The target was a CoA-binding domain-containing protein from Clostridium, possibly a single domain of it.

Target sequence: MNLESIYSEEITWAVIGDILNKEKYAYKILKNFENKGYNVVGVTPYDEIDGEMKELKDIDLNIEGVNLCVSPSKGYENLFNDTNHKIKYVIAQPGARSEKIKELCKDRGIEYIEACTLVTLIKKNRI

Starting nanobody binder, numbered sequentially along the chain: QVQLQESGGGLVQAGGSLRLSCAASERLFSISSIGWFRQAPGREREFLAQIRFKFDKAYYAESVKDRTTISRDNAKNTVYLEMNNLNADDTGIYFCAAGDIAVYGSGRAFEYWGQGTQVTVSS

The predicted pose of the binder on its target:
Amino acid sequence: MNLESIYSEEITWAVIGDILNKEKYAYKILKNFENKGYNVVGVTPYDEIDGEMKELKDIDLNIEGVNLCVSPSKGYENLFNDTNHKIKYVIAQPGARSEKIKELCKDRGIEYIEACTLVTLIKKNRI
Amino acid sequence: QVQLQESGGGLVQAGGSLRLSCAASERLFSISSIGWFRQAPGREREFLAQIRFKFDKAYYAESVKDRTTISRDNAKNTVYLEMNNLNADDTGIYFCAAGDIAVYGSGRAFEYWGQGTQVTVSS
Repeated sequence: MNLESIYSEEITWAVIGDILNKEKYAYKILKNFENKGYNVVGVTPYDEIDGEMKELKDIDLNIEGVNLCVSPSKGYENLFNDTNHKIKYVIAQPGARSEKIKELCKDRGIEYIEACTLVTLIKKNRI
Repeated sequence: QVQLQESGGGLVQAGGSLRLSCAASERLFSISSIGWFRQAPGREREFLAQIRFKFDKAYYAESVKDRTTISRDNAKNTVYLEMNNLNADDTGIYFCAAGDIAVYGSGRAFEYWGQGTQVTVSS
């Protein structure tokens, strides 16, 4: 399955990364999703929310797709600890990729893709 | 500077509904979204709903999505939160906030906060 067809589906995305830092790719990916009308939310392991670090498992939304923009160890733990969502896709950005994440996805029936979301979104025209 | 003012709080009967307003300054369109949060005494602040202005796209916390609606009146720079079928667990201070990005549950993504409005649900 190519990334362009995945980004044509009407699903809710989480972008996991340093999304509050405007200089980082996670922020840029989140803003591109928003600008193109996607259902998306940011999740940051780098900032406390009311005294707690929030993870994917803490998100009270119906998340079906994940963009990983964190270290492989943080990405793996976020996915491993999540028992609350029926994740269909994990898109791993450069620097977020590992064989451990790939195998976790395989074991759970999640489609694991190593691709550049920002490049794909720039090309994609969505209403 | 964006300034936010909540209104519409007060005492509500169990089983009833609330309709809160968040009025924003005329700089609202430079902000990407407005969200609603609440905080009960002794509990952490809870995300309820968020609306993104560019596409009027709403996000809801799963725990309240079946009975909650967020909407915007572009002409008045006002965002509304409606919640039905209230119970005692809905008692708390309700805050609106404005920010540059849609970040689930992250109050730090919201730069501007209202002072809050009390909602008390009686049995």

All structures and outcomes described here were predicted by computation, and none was measured in an assay.

The first mutant, R52H+I101E, altered CDR2 and CDR3 of the binder and was inferior by the score to its parent, the starting design. Neither molecule could be placed on the target with confidence, so the loss could not be traced to a contact. The starting design remained the parent.

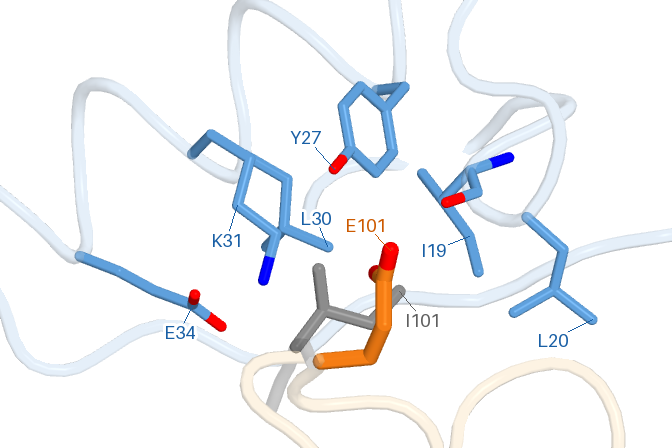
I101E near target I19, L20, Y27, L30, K31 and E34, with the old side chain in gray, the new one in orange and target residues in blue. Dashes in these pictures mark polar contacts in a single prediction; the text goes by what most predictions agree on, which may be fewer bonds.

F55Q+Y59W, both in CDR2, left the score essentially unchanged. One mutation replaced an aromatic ring with a polar amide and the other enlarged a ring, but the binding mode stayed uncertain. Neither was retained.

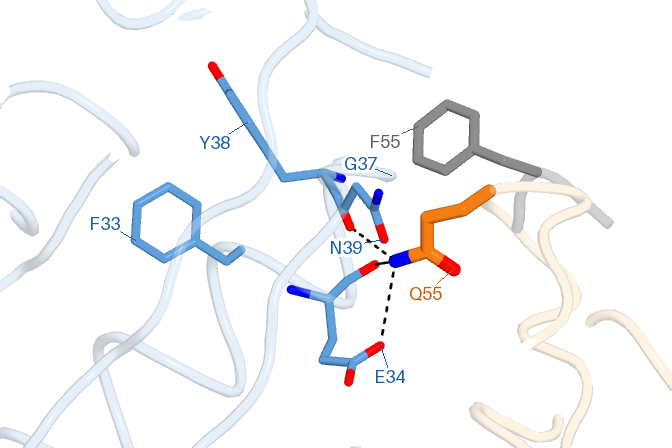
F55Q near target F33, E34, G37, Y38 and N39, with the old binder overlaid on the new pose.

R108Y in CDR3 also scored level with the parent. Exchanging a positive charge for an aromatic side chain produced no reliable pose, and the mutation was set aside.

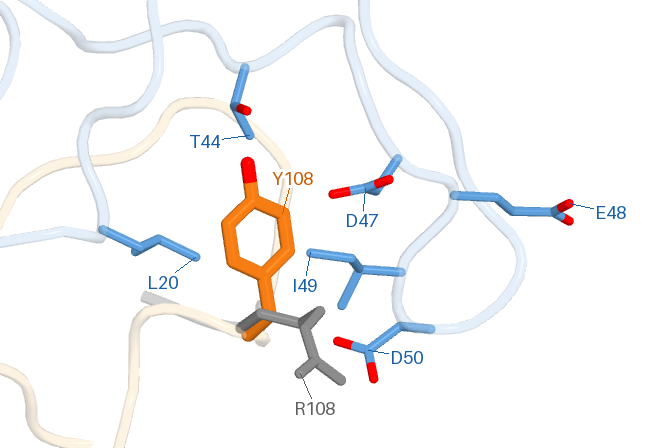
R108Y with target L20, T44 and D47 to D50.

S106N, also in CDR3, gave a predicted gain. The binder now had a defined placement, in which N106 formed a hydrogen bond to the backbone of target G51. The asparagine amide extends farther than a serine hydroxyl and may have helped to settle the loop against the target. This mutant became the parent.

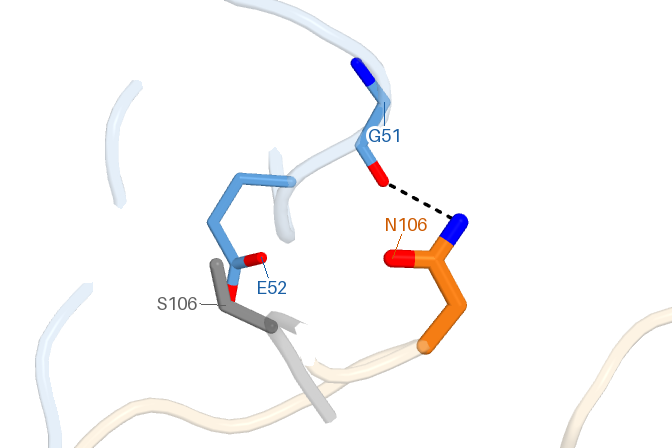
S106N beside target G51 and E52, with the old binder superimposed on the new pose.

The CDR2 mutant R52L+F55L was far superior by the score. In the parent, binder R52 had packed against target E34 and formed a salt bridge with it, but also lay close to the like charge of target K31. Binder F55 had rested on target N35, K36 and G37. In the mutant the pose shifted, leaving L52 in only light contact with target V41 and placing L55 against target N39 and L61.

Binder K54 lost its packing on target N35, while binder K57 left target G37 for D60, where it packed, formed a salt bridge and hydrogen-bonded to the backbone. Relief of charge repulsion and a nonpolar partner for target L61 may both have favored the new arrangement, although their contributions were not separated. Both mutations were carried forward.

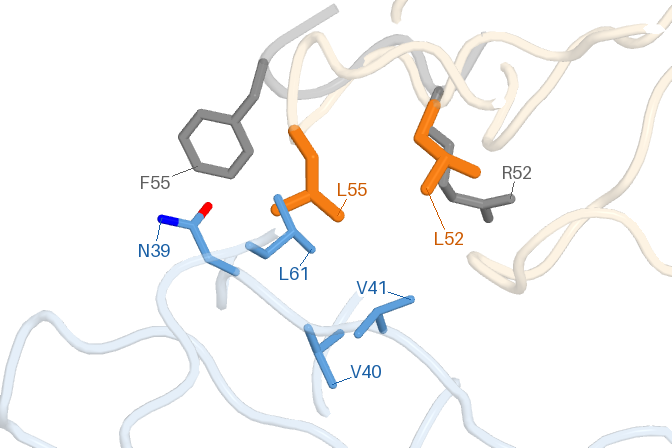
R52L+F55L with target N39, V40, V41 and L61, the old binder being overlaid on the new pose.

L55G+Y104F caused a large predicted loss. Binder L55 had packed on target N39 and L61, and Y104 in CDR3 on target V41 and I59, whereas the mutant could no longer be positioned reliably. Glycine removed the entire side chain at 55 and was the more drastic change, but an effect of the missing hydroxyl at 104 could not be excluded. The parent was kept.

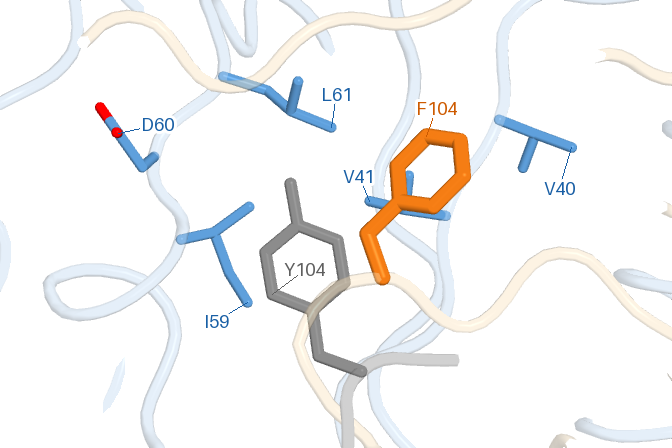
Y104F near target V40, V41, I59, D60 and L61.

The CDR3 mutant D100N+Y104H was inferior by the score. The backbone of binder D100 had hydrogen-bonded to target K31, while N100 only grazed target K31 and E34. H104 gave up the tyrosine's packing on target V41 and I59 and found no stable replacement, perhaps because a smaller, more polar ring suited these aliphatic residues poorly. Either change could have contributed, and both were discarded.

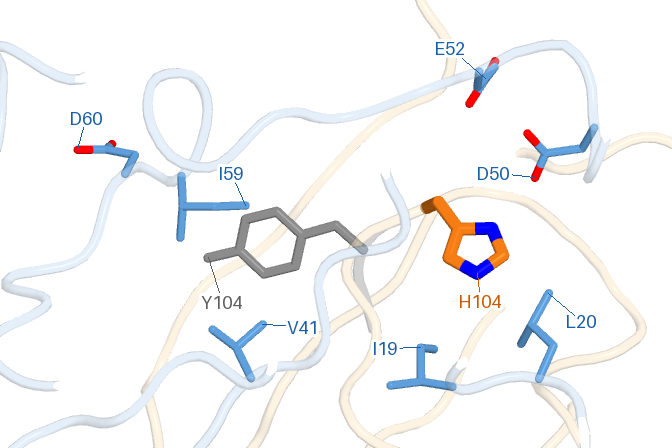
Y104H with target I19, L20, V41, D50, E52, I59 and D60.

A predicted loss followed V103P in CDR3. Binder V103 had packed on target I19, but the proline lay against target V41. Its neighbors also rearranged. Binder D100 traded its backbone hydrogen bond to target K31 for a salt bridge, I101 left target Y27 and gained packing on E34 and V40, and A102 lost its backbone hydrogen bond to target E34. Proline restricts the main chain and probably distorted a stretch that bound partly through its backbone. Valine was retained.

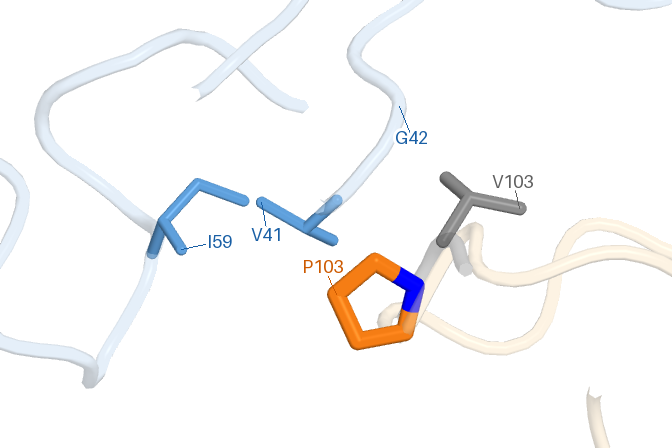
V103P beside target V41, G42 and I59, with the old binder laid over the new pose.

L55I+Y104H proved inferior to the parent by the score. Binder I55 packed on target N39 and L61 as leucine had done, whereas H104 lost the packing on target V41 and I59 and only brushed target G42 and I49. Histidine had thus failed to hold this hydrophobic patch in both mutants containing it, making it the likelier cause, although it was never tested alone. The parent was unchanged.

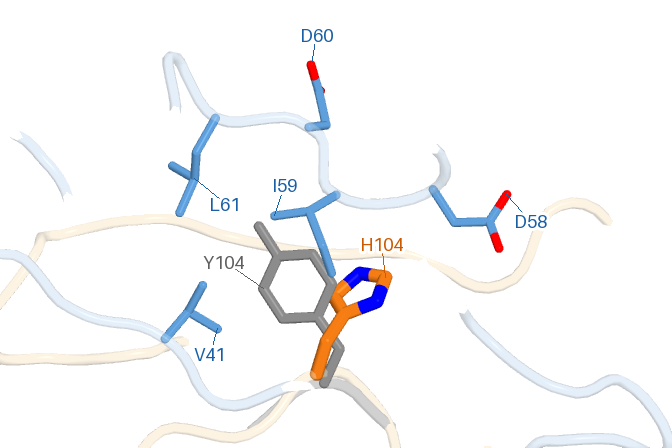
Y104H near target V41 and D58 to L61.

L55M+Y104P produced a predicted gain. Binder M55 kept the contacts with target N39 and L61 and added target V40, consistent with the reach of a longer, flexible side chain. P104 covered target V41 and I59 as tyrosine had, so an aromatic ring was not required there. Binder Y59 also gained packing on target M53, and binder V103 on target G42. Proline may have stabilized a suitable loop shape at 104, but the gain could be assigned only to the pair. The mutant became the parent.

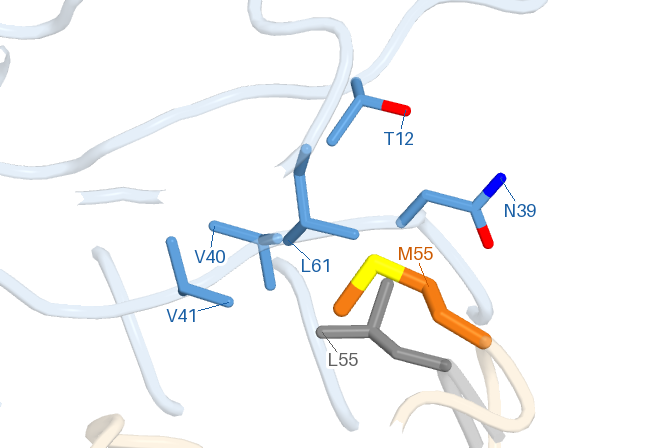
L55M with target T12, N39, V40, V41 and L61.

With N106L+E111L, both in CDR3, the result was a predicted loss. Binder N106 had packed on target I49, and leucine extended this contact to target L20 and D47. However, L111 lost the glutamate's salt bridge with target K22 and made no lasting contact. Binder I101 gained packing on target K31, but binder Y59, V103 and P104 lost theirs on target M53, G42 and I59, respectively. The added hydrophobic contact apparently did not offset the lost charge pair and packing, and the mutant was dropped.

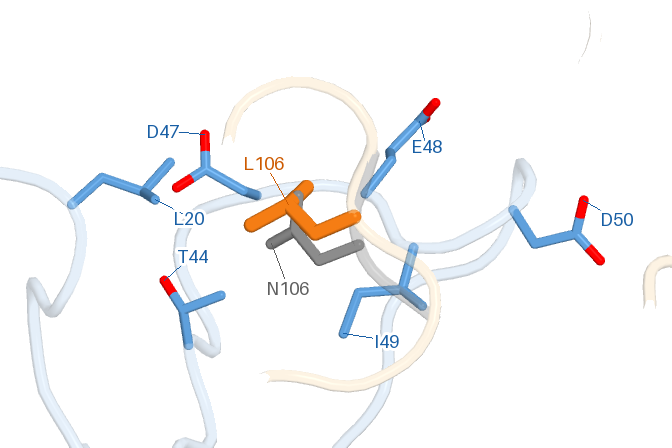
N106L with target L20, T44 and D47 to D50.

I101E, now tested alone, was far inferior by the score. Binder I101 had packed against Y27, L30 and E34 on a target helix, whereas glutamate left this site and made only marginal contact with target V41. Binder A102 came to pack on target L30 and E34, and binder D100 lay near the like charge of E34. Binder S32 lost its hydrogen bond to target E34, while binder K54 and M55 lost packing on target G37 and V40, respectively.

A carboxylate was probably ill suited to a largely hydrophobic site bordered by an acidic residue, and its displacement appeared to disturb all three CDRs. Isoleucine was kept.

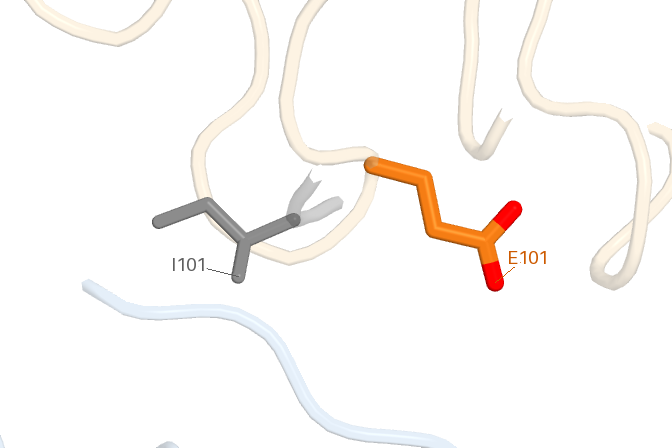
I101E with the old binder overlaid on the new pose and no target residue near enough to be drawn.

P104R+E111Y resulted in a large predicted loss. Binder R104 left target V41 and I59 and only skimmed target E52, M53, D58 and D60, forming no salt bridge despite the nearby acids. Y111 lost the salt bridge to target K22 and scarcely reached target L20. Binder R108 gained a salt bridge with target E48, but binder A102 lost its backbone hydrogen bond to target E34, and binder Y59 and V103 lost packing on target M53 and G42. The new charge pair seemed a poor exchange for these contacts, and neither mutation was adopted.

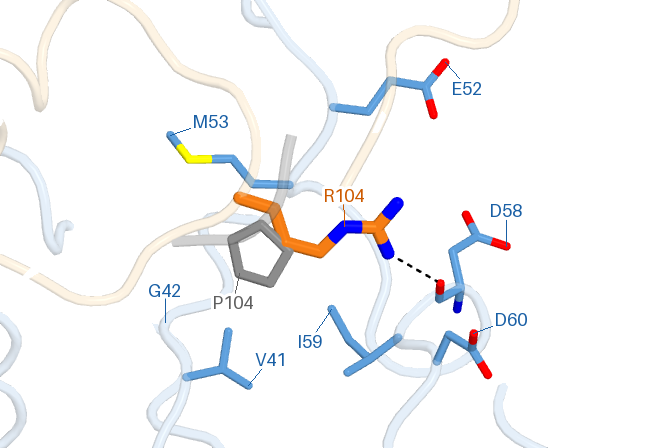
P104R with target V41, G42, E52, M53 and D58 to D60.

S32V+I101M made no appreciable difference to the score. In CDR1, valine could not reproduce the hydrogen bond from binder S32 to target E34 and touched that residue only lightly. Binder M101 preserved the packing on target Y27 and L30, exchanging target E34 for L20. The site therefore appeared to accept another hydrophobic side chain, although opposing effects of the two mutations could have canceled. The parent was retained.

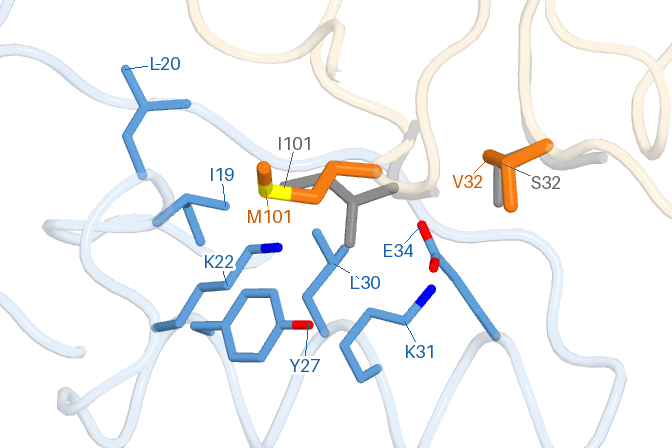
S32V+I101M with target I19, L20, K22, Y27, L30, K31 and E34.

F29S+G105I, in CDR1 and CDR3, was superior by the score. Binder residue 29 had no persistent target contact as either phenylalanine or serine. Binder G105 had lightly touched target D50, G51 and M53, and I105 made no stable contact. The contacts did not explain the gain, though an indirect effect on loop conformation was possible. Both mutations entered the parent.

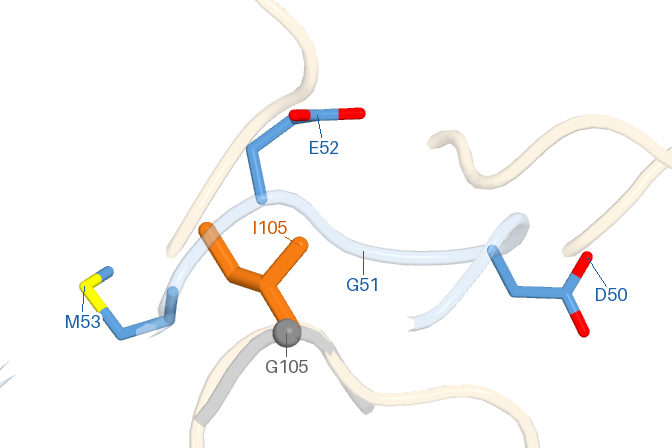
G105I near target D50, G51, E52 and M53.

A large predicted loss accompanied P104I+N106L. Binder I104 still packed on target V41 and I59, and L106 packed on target L20, D47 and I49, where asparagine in this parent had only grazed target L20 and T44. Binder I101 also gained target I19. However, binder K57 lost its hydrogen bond to the backbone of target D60, and binder A102 and V103 lost packing on target V41 and G42. Extra hydrophobic bulk may have pushed the loop out of position, or the constraint of proline may have been missed. The mutant was not carried forward.

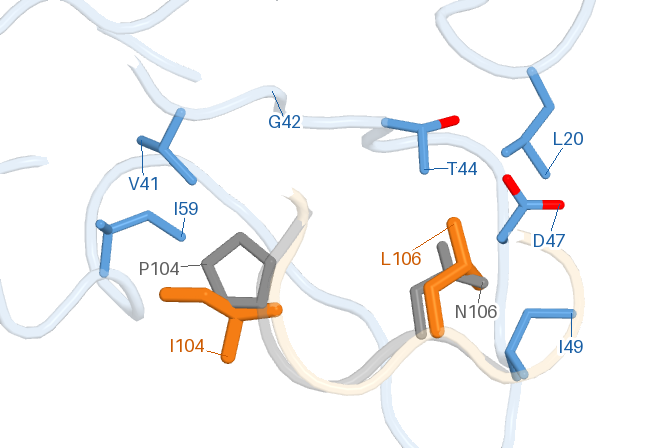
P104I+N106L with target L20, V41, G42, T44, D47, I49 and I59.

D100T was on a par with the parent by the score. Threonine lost the hydrogen bond from binder D100 to target Y27 but kept the backbone hydrogen bond to target K31. This suggested that the main-chain contact mattered more than the negative charge at this position. Aspartate was left in place.

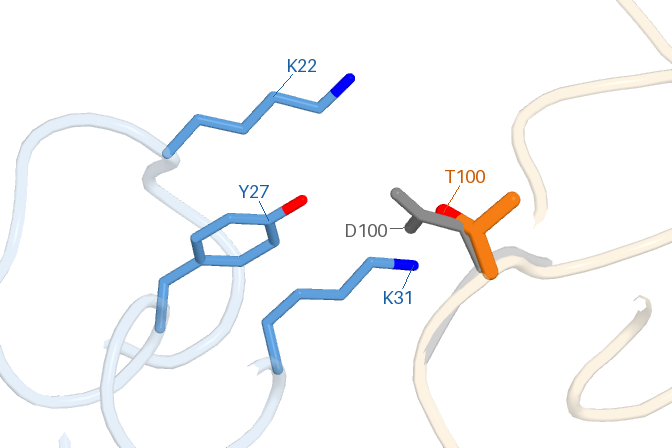
D100T beside target K22, Y27 and K31.

The best design overall was the mutant that introduced F29S+G105I. It differed from the start by F29S+R52L+F55M+Y104P+G105I+S106N, was far superior to it by the score and had a confidently predicted interface.

Final sequence: QVQLQESGGGLVQAGGSLRLSCAASERLSSISSIGWFRQAPGREREFLAQILFKMDKAYYAESVKDRTTISRDNAKNTVYLEMNNLNADDTGIYFCAAGDIAVPINGRAFEYWGQGTQVTVSS

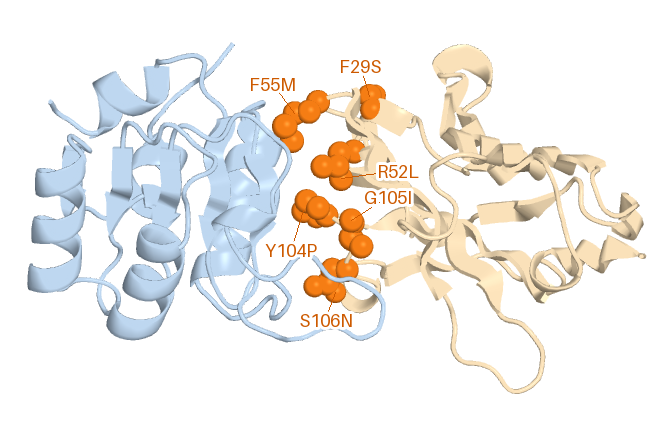
The complete final complex, with the target in pale blue, the binder in pale orange and side chains differing from the start as orange spheres.

Taken together, the predictions favored a binder with a hydrophobic CDR3 segment held by backbone hydrogen bonds. Position 101 called for a nonpolar side chain, isoleucine or possibly methionine, against target Y27 and L30. Binder A102 bonded through its backbone to target E34 and G42 and packed on V41, while binder V103 covered target I19 and G42. Proline at 104 accompanied the best results on target V41 and I59. In CDR2, the favored designs had leucine in place of arginine at 52 and an aliphatic residue at 55, with methionine reaching target N39, V40 and L61.

Polar contacts surrounded this core. The preferred design paired binder K57 with target D60 and binder E111 with target K22, and formed hydrogen bonds from binder S32 to target E34 and from binder K54 to target N39. Position 100 accepted aspartate or threonine, both of which kept the backbone bond to target K31.

The predictions most clearly disfavored glutamate at 101 and proline at 103. Glycine at 55, histidine, arginine or isoleucine at 104, leucine at 106 and loss of E111 also accompanied predicted losses, though only in paired mutations. Added packing or a new salt bridge was generally not favored when it came at the expense of the contacts made by binder residues 100 to 104.